# Side-chain swaps in a minibinder against GMP synthase

A binder at this site faces a mixed chemical problem: exposed aromatic and aliphatic side chains, scattered charges, and a strand whose backbone offers hydrogen bonds. The target is a sequence from the glutamine-hydrolyzing GMP synthase of Pseudomonadota, and the binder has 67 residues. All structures and binding outcomes here are computed, not measured.

Target sequence: MTGSWAMVTDRLAWSEKTAAWIRSAMAVEMPLFGICYGHQLMADALGGEVAYHPAGRETGCKAITLSAAGRTDPLLSDRPAHFPAHLSHLQTVVRLPPDATVLAASAHDPHQIVRYTRHALSTQFHPEFTPEIARSLIHYRDEVLRREGIDPRQLLDQVEACPVAAEY

Starting binder: MGDVFAVLVHRPSPSSSGPRVRIVIKRRLEFGEVEEIVVEAPADSPEIEEALDILQEVLEEYIRRRQ

In silico complex, binder last:
């Protein structure tokens, strides 16, 4: 079953072209940062594996916990070890590429932040989401969420209570 | 002087024309200014193809500056 969103495993032409670009950019150590789809695509491009999460969709404002490596990572060391973030994804990185380091996880997904090189990392969660964006996505996907047994009103309450600003 | 390049590929707010792609390119210019180029459009659109061409140009410039 394919949702209304493109998936990395659909191997669409634009996505495969971007994956090839990622491989070339990584070979010359260009700074890169991937978010959500980009997180999955970076992992896939570098030899990891993306698939549907066996526990289904992770959506709403959820807790992120830094790993030991995340707590000492130069980009993340001044952040709290536990913080909320906005999530919306069906697929996940089920196997990391070689030499990748996990910097953070949620209860649902063990690969919330991954570092590939000194200059390249990715997040499964959306650091760029505002509460307004998060609410819009929940409203847009109302029917899909209800079919999956997820109450959109509960998710809207989570977003309302979530202290995360759209900064990163 | 260091260059900062960030490429952000994600599925932001949904739209009626199918999956959307957002590509953000950030680079540091002379005197510390940061240039930001943002392309957000349907995945199969001419705008995304143009953005991929821009990405290739950015990569080639990055390589040239490292030689």

Each trial applies swaps to the baseline, the best design so far. Swapped residues always belong to the binder, and the residues they contact belong to the target.

## The strands and the helix

Trial 1 pairs H10M with P19L. H10, on the first strand, grazes target I35 and Y37, while P19, on the second, rests on W5 and A6. The pair comes out ahead in the prediction and becomes the baseline. M10 packs against target W14, Y37, G38 and L41 and forms backbone hydrogen bonds with I35 and Y37, while L19 reaches W14 and Y37. Together they probably fill a hydrophobic patch and extend the strand pairing.

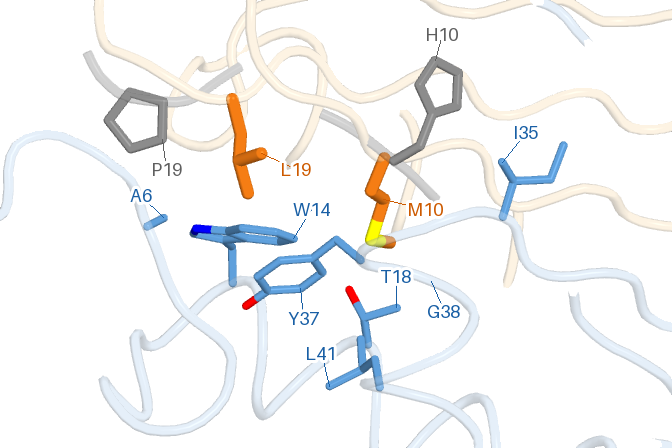
H10M and P19L near target W14, I35, Y37 and L41, with old side chains gray, new ones orange and target residues blue. These views use one predicted model apiece and draw its polar contacts as dashes; a bond that most other predictions lack is treated as absent in the text.

Trial 2 makes R11Q, S13Q, L55Y and Y62H. R11 forms a salt bridge with target E128, and S13 brushes W5 and L137. On the helix, L55 lies against target W21, and Y62 covers V28, M30 and P31. The variant is inferior by the score. The pose shifts, Q11 has no steady partner, and H62 loses P31, although Y55 keeps W21. The missing salt bridge and smaller ring may both contribute.

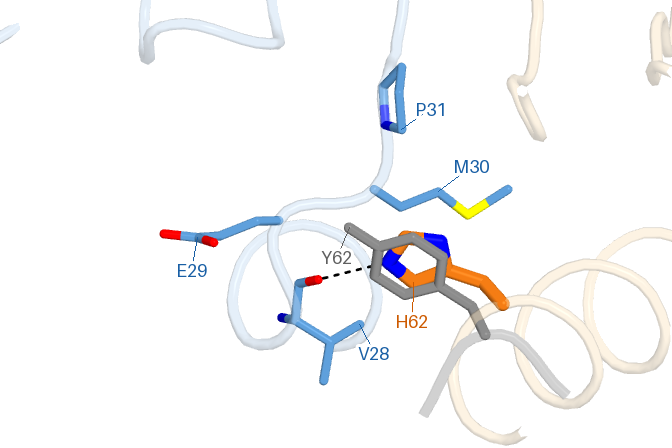
Y62H beside target V28, E29, M30 and P31.

Trial 3 combines A6G, S16D, S17E and L19A. Binder A6 pairs through its backbone with target P31 and F33, S16 skims Y140, S17 hydrogen-bonds to it, and L19 contacts target A6, W14 and Y37. This set comes out behind in the prediction. G6 keeps the pairing, but E17 loses Y140, and A19 appears too short to reach W14 and Y37.

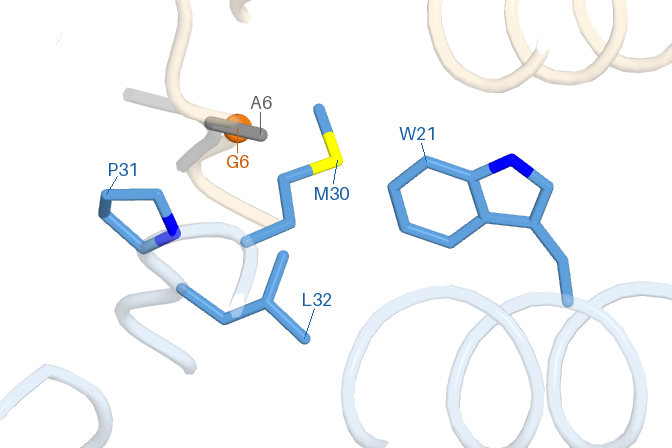
A6G near target W21, M30, P31 and L32.

Trial 4 introduces P14V, L19W, D44F and L59W. P14 lightly meets target S136, L137 and Y140, and D44 grazes W14. L19 sits on the W14 and Y37 patch, and L59 on W21, S24 and A25. By the score the result is far inferior, and the binder cannot be placed reliably. Three new aromatic side chains may crowd the interface, though no single swap can be blamed.

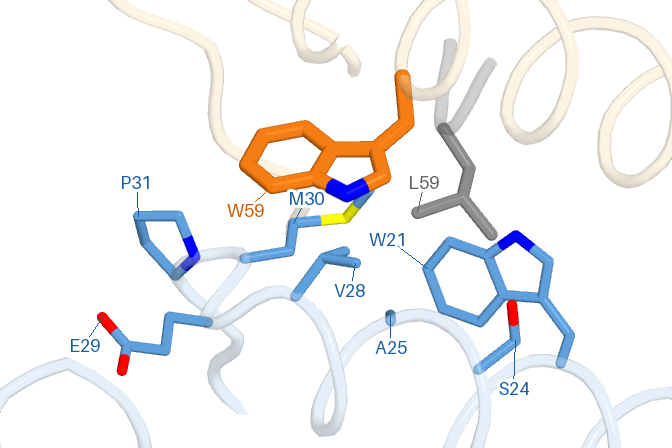
L59W near target W21, S24, A25 and V28.

Trial 5 consists of V7K, D44G, L52I and I63V. V7 contacts target F33, D44 skims W14, L52 lies on K17 and T18, and I63 meets V28. The combination is superior by the score, and all four swaps carry forward. I52 trades T18 for W14, while the others keep their partners. Better packing on that tryptophan may help, but such small contact changes explain little.

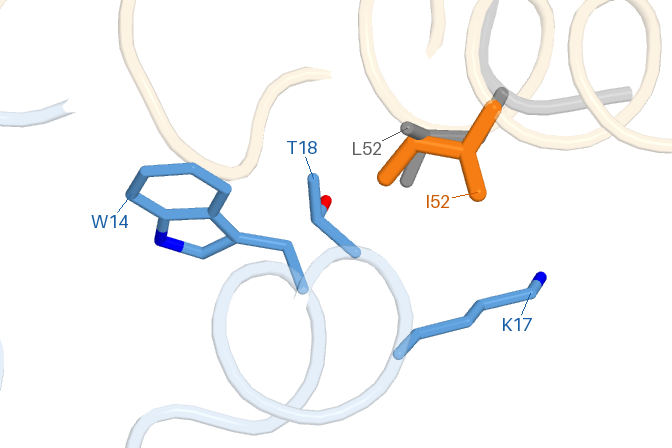
L52I beside target W14, K17 and T18.

## The tryptophan contacts and the strand edge

In trial 6 the swaps are P12L and L55V. P12 packs on target W5 and L137, and L55 on W21. The design comes out far behind in the prediction, with no dependable binding mode. Proline may hold the end of the strand in shape, and valine is both shorter than leucine and less suited to a helix.

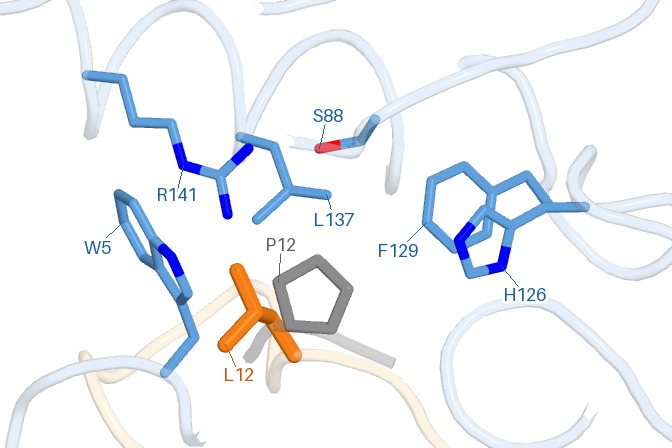
P12L near target W5, F129, L137 and R141.

Trial 7 applies A6G and L19A alone. Binder A6 pairs with target P31 and F33, and L19 now touches W5, W14 and Y37. The pair is inferior by the score. G6 holds its hydrogen bonds, whereas A19 gains a backbone bond to target S4 but gives up W14 and Y37. The S16 and S17 swaps of trial 3 are therefore not needed for a setback. Lost packing or a more flexible strand could account for it.

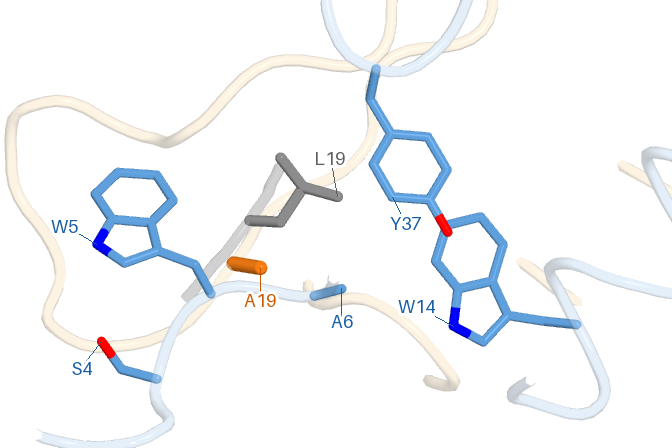
L19A near target S4, W5, W14 and Y37.

Trial 8 brings together A6Q, K7S, R11E and L55Y. Binder A6 bonds to the target strand, K7 rests on F33, R11 on F129, and L55 on W21. The prediction puts this variant far behind and yields no trustworthy pose. One plausible cause among several is repulsion between the new E11 and target E128.

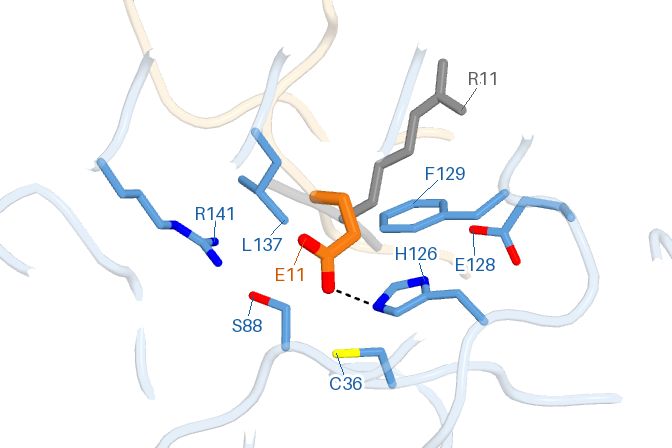
R11E near target H126, E128 and F129.

Trial 9 makes G18T, V21I, A43K and E49K. G18 brushes target S4, V21 and A43 both pack on W14, and E49 forms a salt bridge with K17. The design is far inferior by the score. T18, I21 and K49 have no steady contacts, and K43 meets target A6 instead of W14. Reversing the charge opposite K17 while loosening the cover on W14 probably explains the loss.

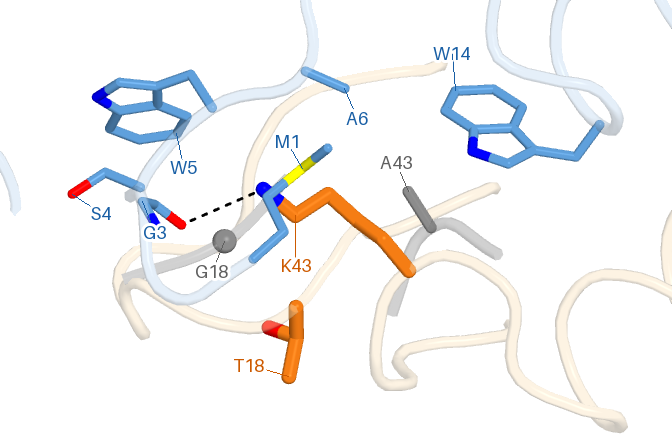
A43K and G18T near target S4, W5, A6 and W14.

Trial 10 combines V4T, L8N, P14E and Q56R. V4 touches target M30, P14 lies on S136 and L137, and Q56 grazes W21. L8 packs on target I22 and L32 while its backbone pairs with F33 and I35. The set comes out far behind in the prediction, and its placement is uncertain. Asparagine in the nonpolar pocket of L8 is a likely liability, though it is not tested alone.

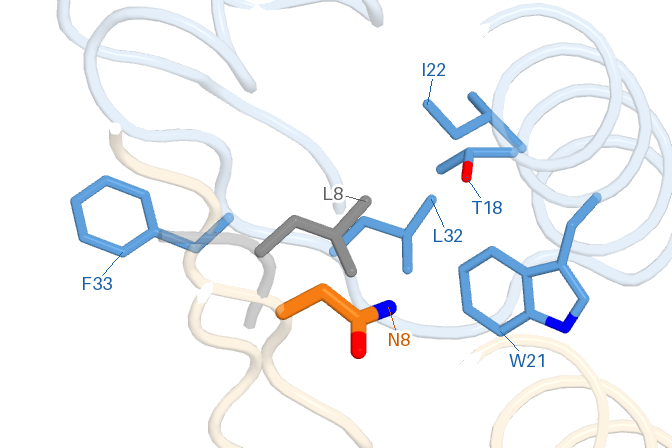
L8N among target T18, W21, I22, L32 and F33.

Trial 11 pairs V4E with F5Y. V4 contacts target M30, and F5 lies over P31 and F33. The pair comes out about level in the prediction, so the baseline stays. Y5 keeps both partners, while E4 leaves M30 and only skims P31. This end of the strand seems to tolerate added polarity.

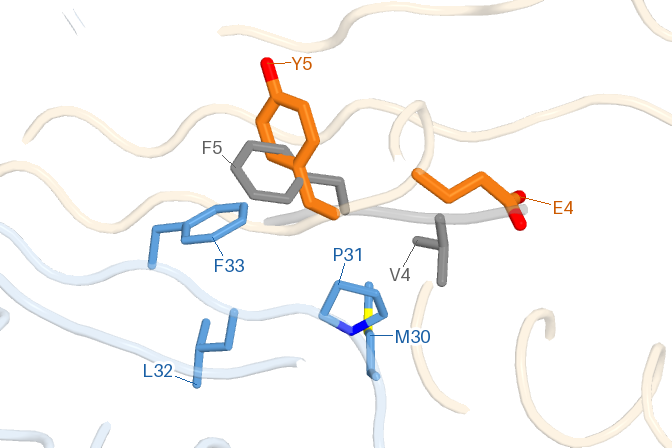
F5Y and V4E beside target M30, P31 and F33.

## The helix face

Trial 12 makes I52M and Y62N. I52 packs on target W14 and K17. Y62 covers V28, M30 and P31 and hydrogen-bonds to the backbone of E29. By the score, the variant is far inferior. M52 moves to T18 and W21, N62 makes no steady contact, and binder L59 and V63 lose W21 and V28, respectively. The helix appears to be less well seated along its length.

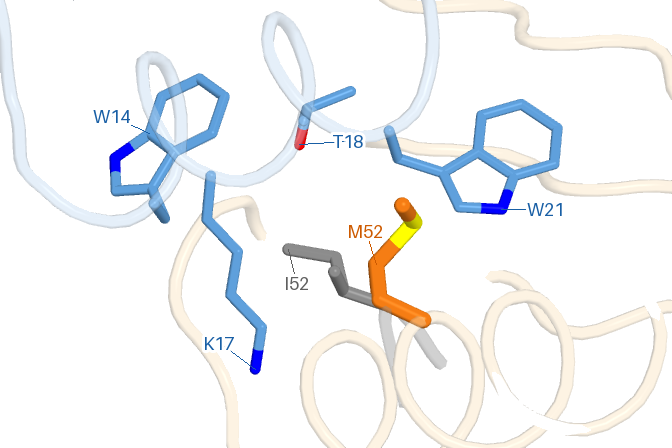
I52M near target W14, K17, T18 and W21.

Trial 13 tests I48E and D53L. I48 only brushes target W14, and D53 forms a salt bridge with K17. This design comes out far behind in the prediction. E48 packs on W14, L53 has no steady partner, and several contacts along the binder's first strand disappear. Losing the salt bridge and pressing a carboxylate against a tryptophan could both be costly.

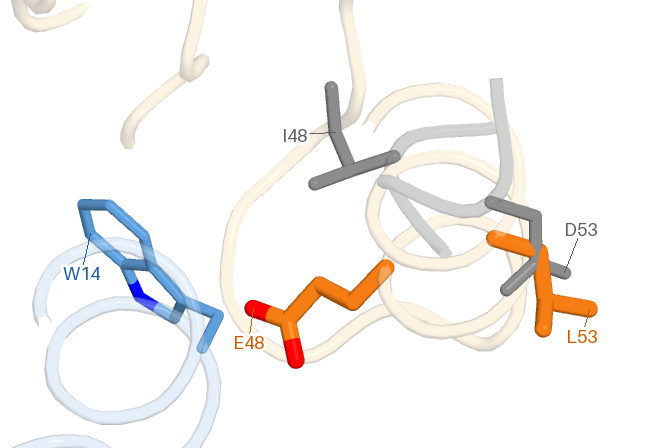
I48E and D53L with target W14, the old binder laid onto the new pose.

Trial 14 couples L19K with I48V. L19 contacts target W5, W14 and Y37, while I48 skims W14. The result is inferior by the score. V48 packs on W14, but K19 retains only W5. As with alanine, the loss of W14 and Y37 suggests that leucine suits this aromatic patch better.

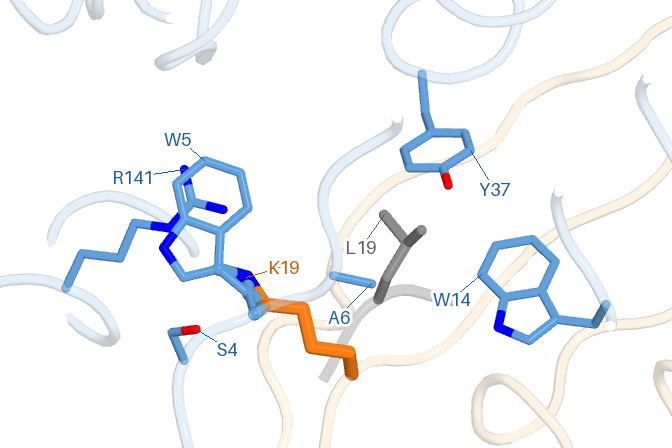
L19K near target W5, W14 and Y37.

## The first strand and its neighbors

Trial 15 makes L8I and A43E. L8 sits against target I22 and L32, and A43 against W14. The prediction places the pair behind the baseline. I8 keeps the strand pairing and I22 but exchanges L32 for G38. E43 touches target A6 and W14, while binder L19 loses W14. Altered branching in the pocket, or an acid disturbing the packing around W14, may be responsible.

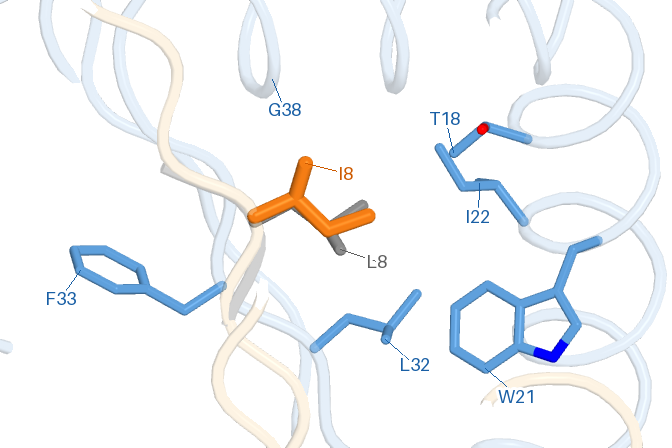
L8I near target I22, L32, F33 and G38.

Trial 16 introduces R11N and L55D. R11 packs on target F129, and L55 on W21. The variant is far inferior by the score, with no reliable pose. Asparagine lacks the reach and charge of arginine, and aspartate is a poor match for an indole face, so either swap could be at fault.

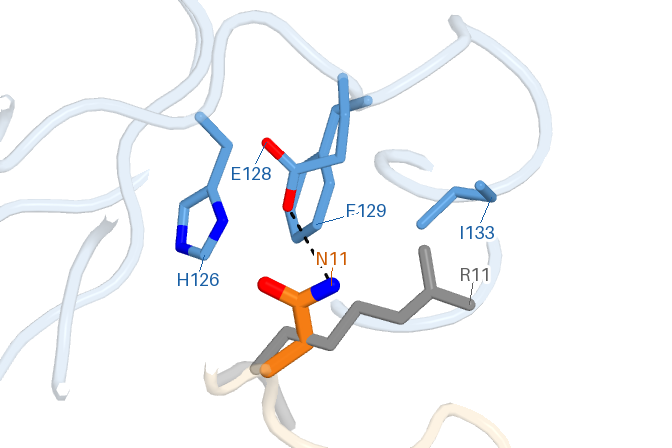
R11N near target H126, E128, F129 and I133.

Trial 17 pairs V4E with V9N. V4 touches target M30, and V9 packs on I35 and E128. The design comes out ahead in the prediction and becomes the baseline. E4 only grazes P31, while N9 keeps I35 and hydrogen-bonds to E128. Binder S13 and S16 also gain hydrogen bonds to target R141. Because V4E made little difference alongside F5Y, the likelier contributor is N9, which gives the carboxylate a polar partner.

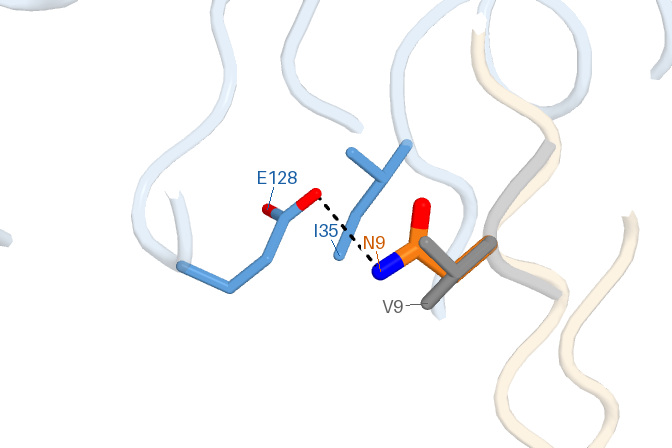
V9N beside target I35 and E128.

## What the target favors

The best design is that of trial 17, carrying V4E, V7K, V9N, H10M, P19L, D44G, L52I and I63V. It is far superior to the start by the score, and its interface is predicted with confidence.

Final binder: MGDEFAKLNMRPSPSSSGLRVRIVIKRRLEFGEVEEIVVEAPAGSPEIEEAIDILQEVLEEYVRRRQ

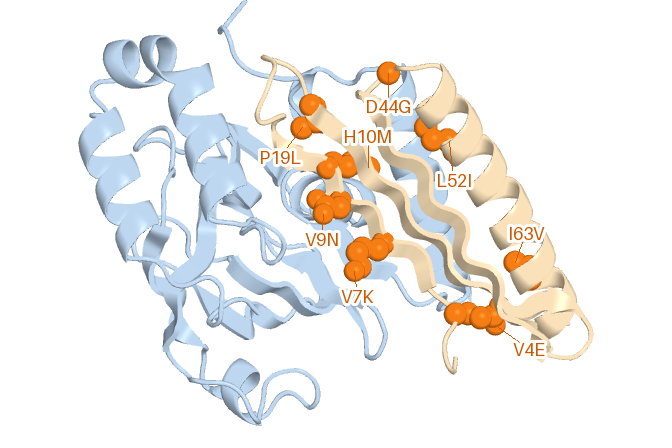
The final complex, with the target pale blue, the binder pale orange and side chains that differ from the start as orange spheres.

The predictions favor a binder strand whose positions 6, 8 and 10 pair with the target backbone from P31 to Y37. Leucine at 8 fits against target I22 and L32, and methionine at 10 and leucine at 19 cover W14 and Y37, with binder V21, A43 and I52 also enclosing W14. On the helix, leucines at 55 and 59 lie on target W21, and tyrosine at 62 covers V28 and M30.

Polar groups are favored where they meet a partner: asparagine at 9 and arginine at 11 for target E128, and acids at 49 and 53 near K17. Positions 4 and 5 appear tolerant. The predictions argue against removing those charges, shortening the side chains at 19, 55 or 62, replacing P12, or putting polar groups or bulky rings at the leucine sites. Because every trial changes several residues, these preferences for individual positions remain inferences.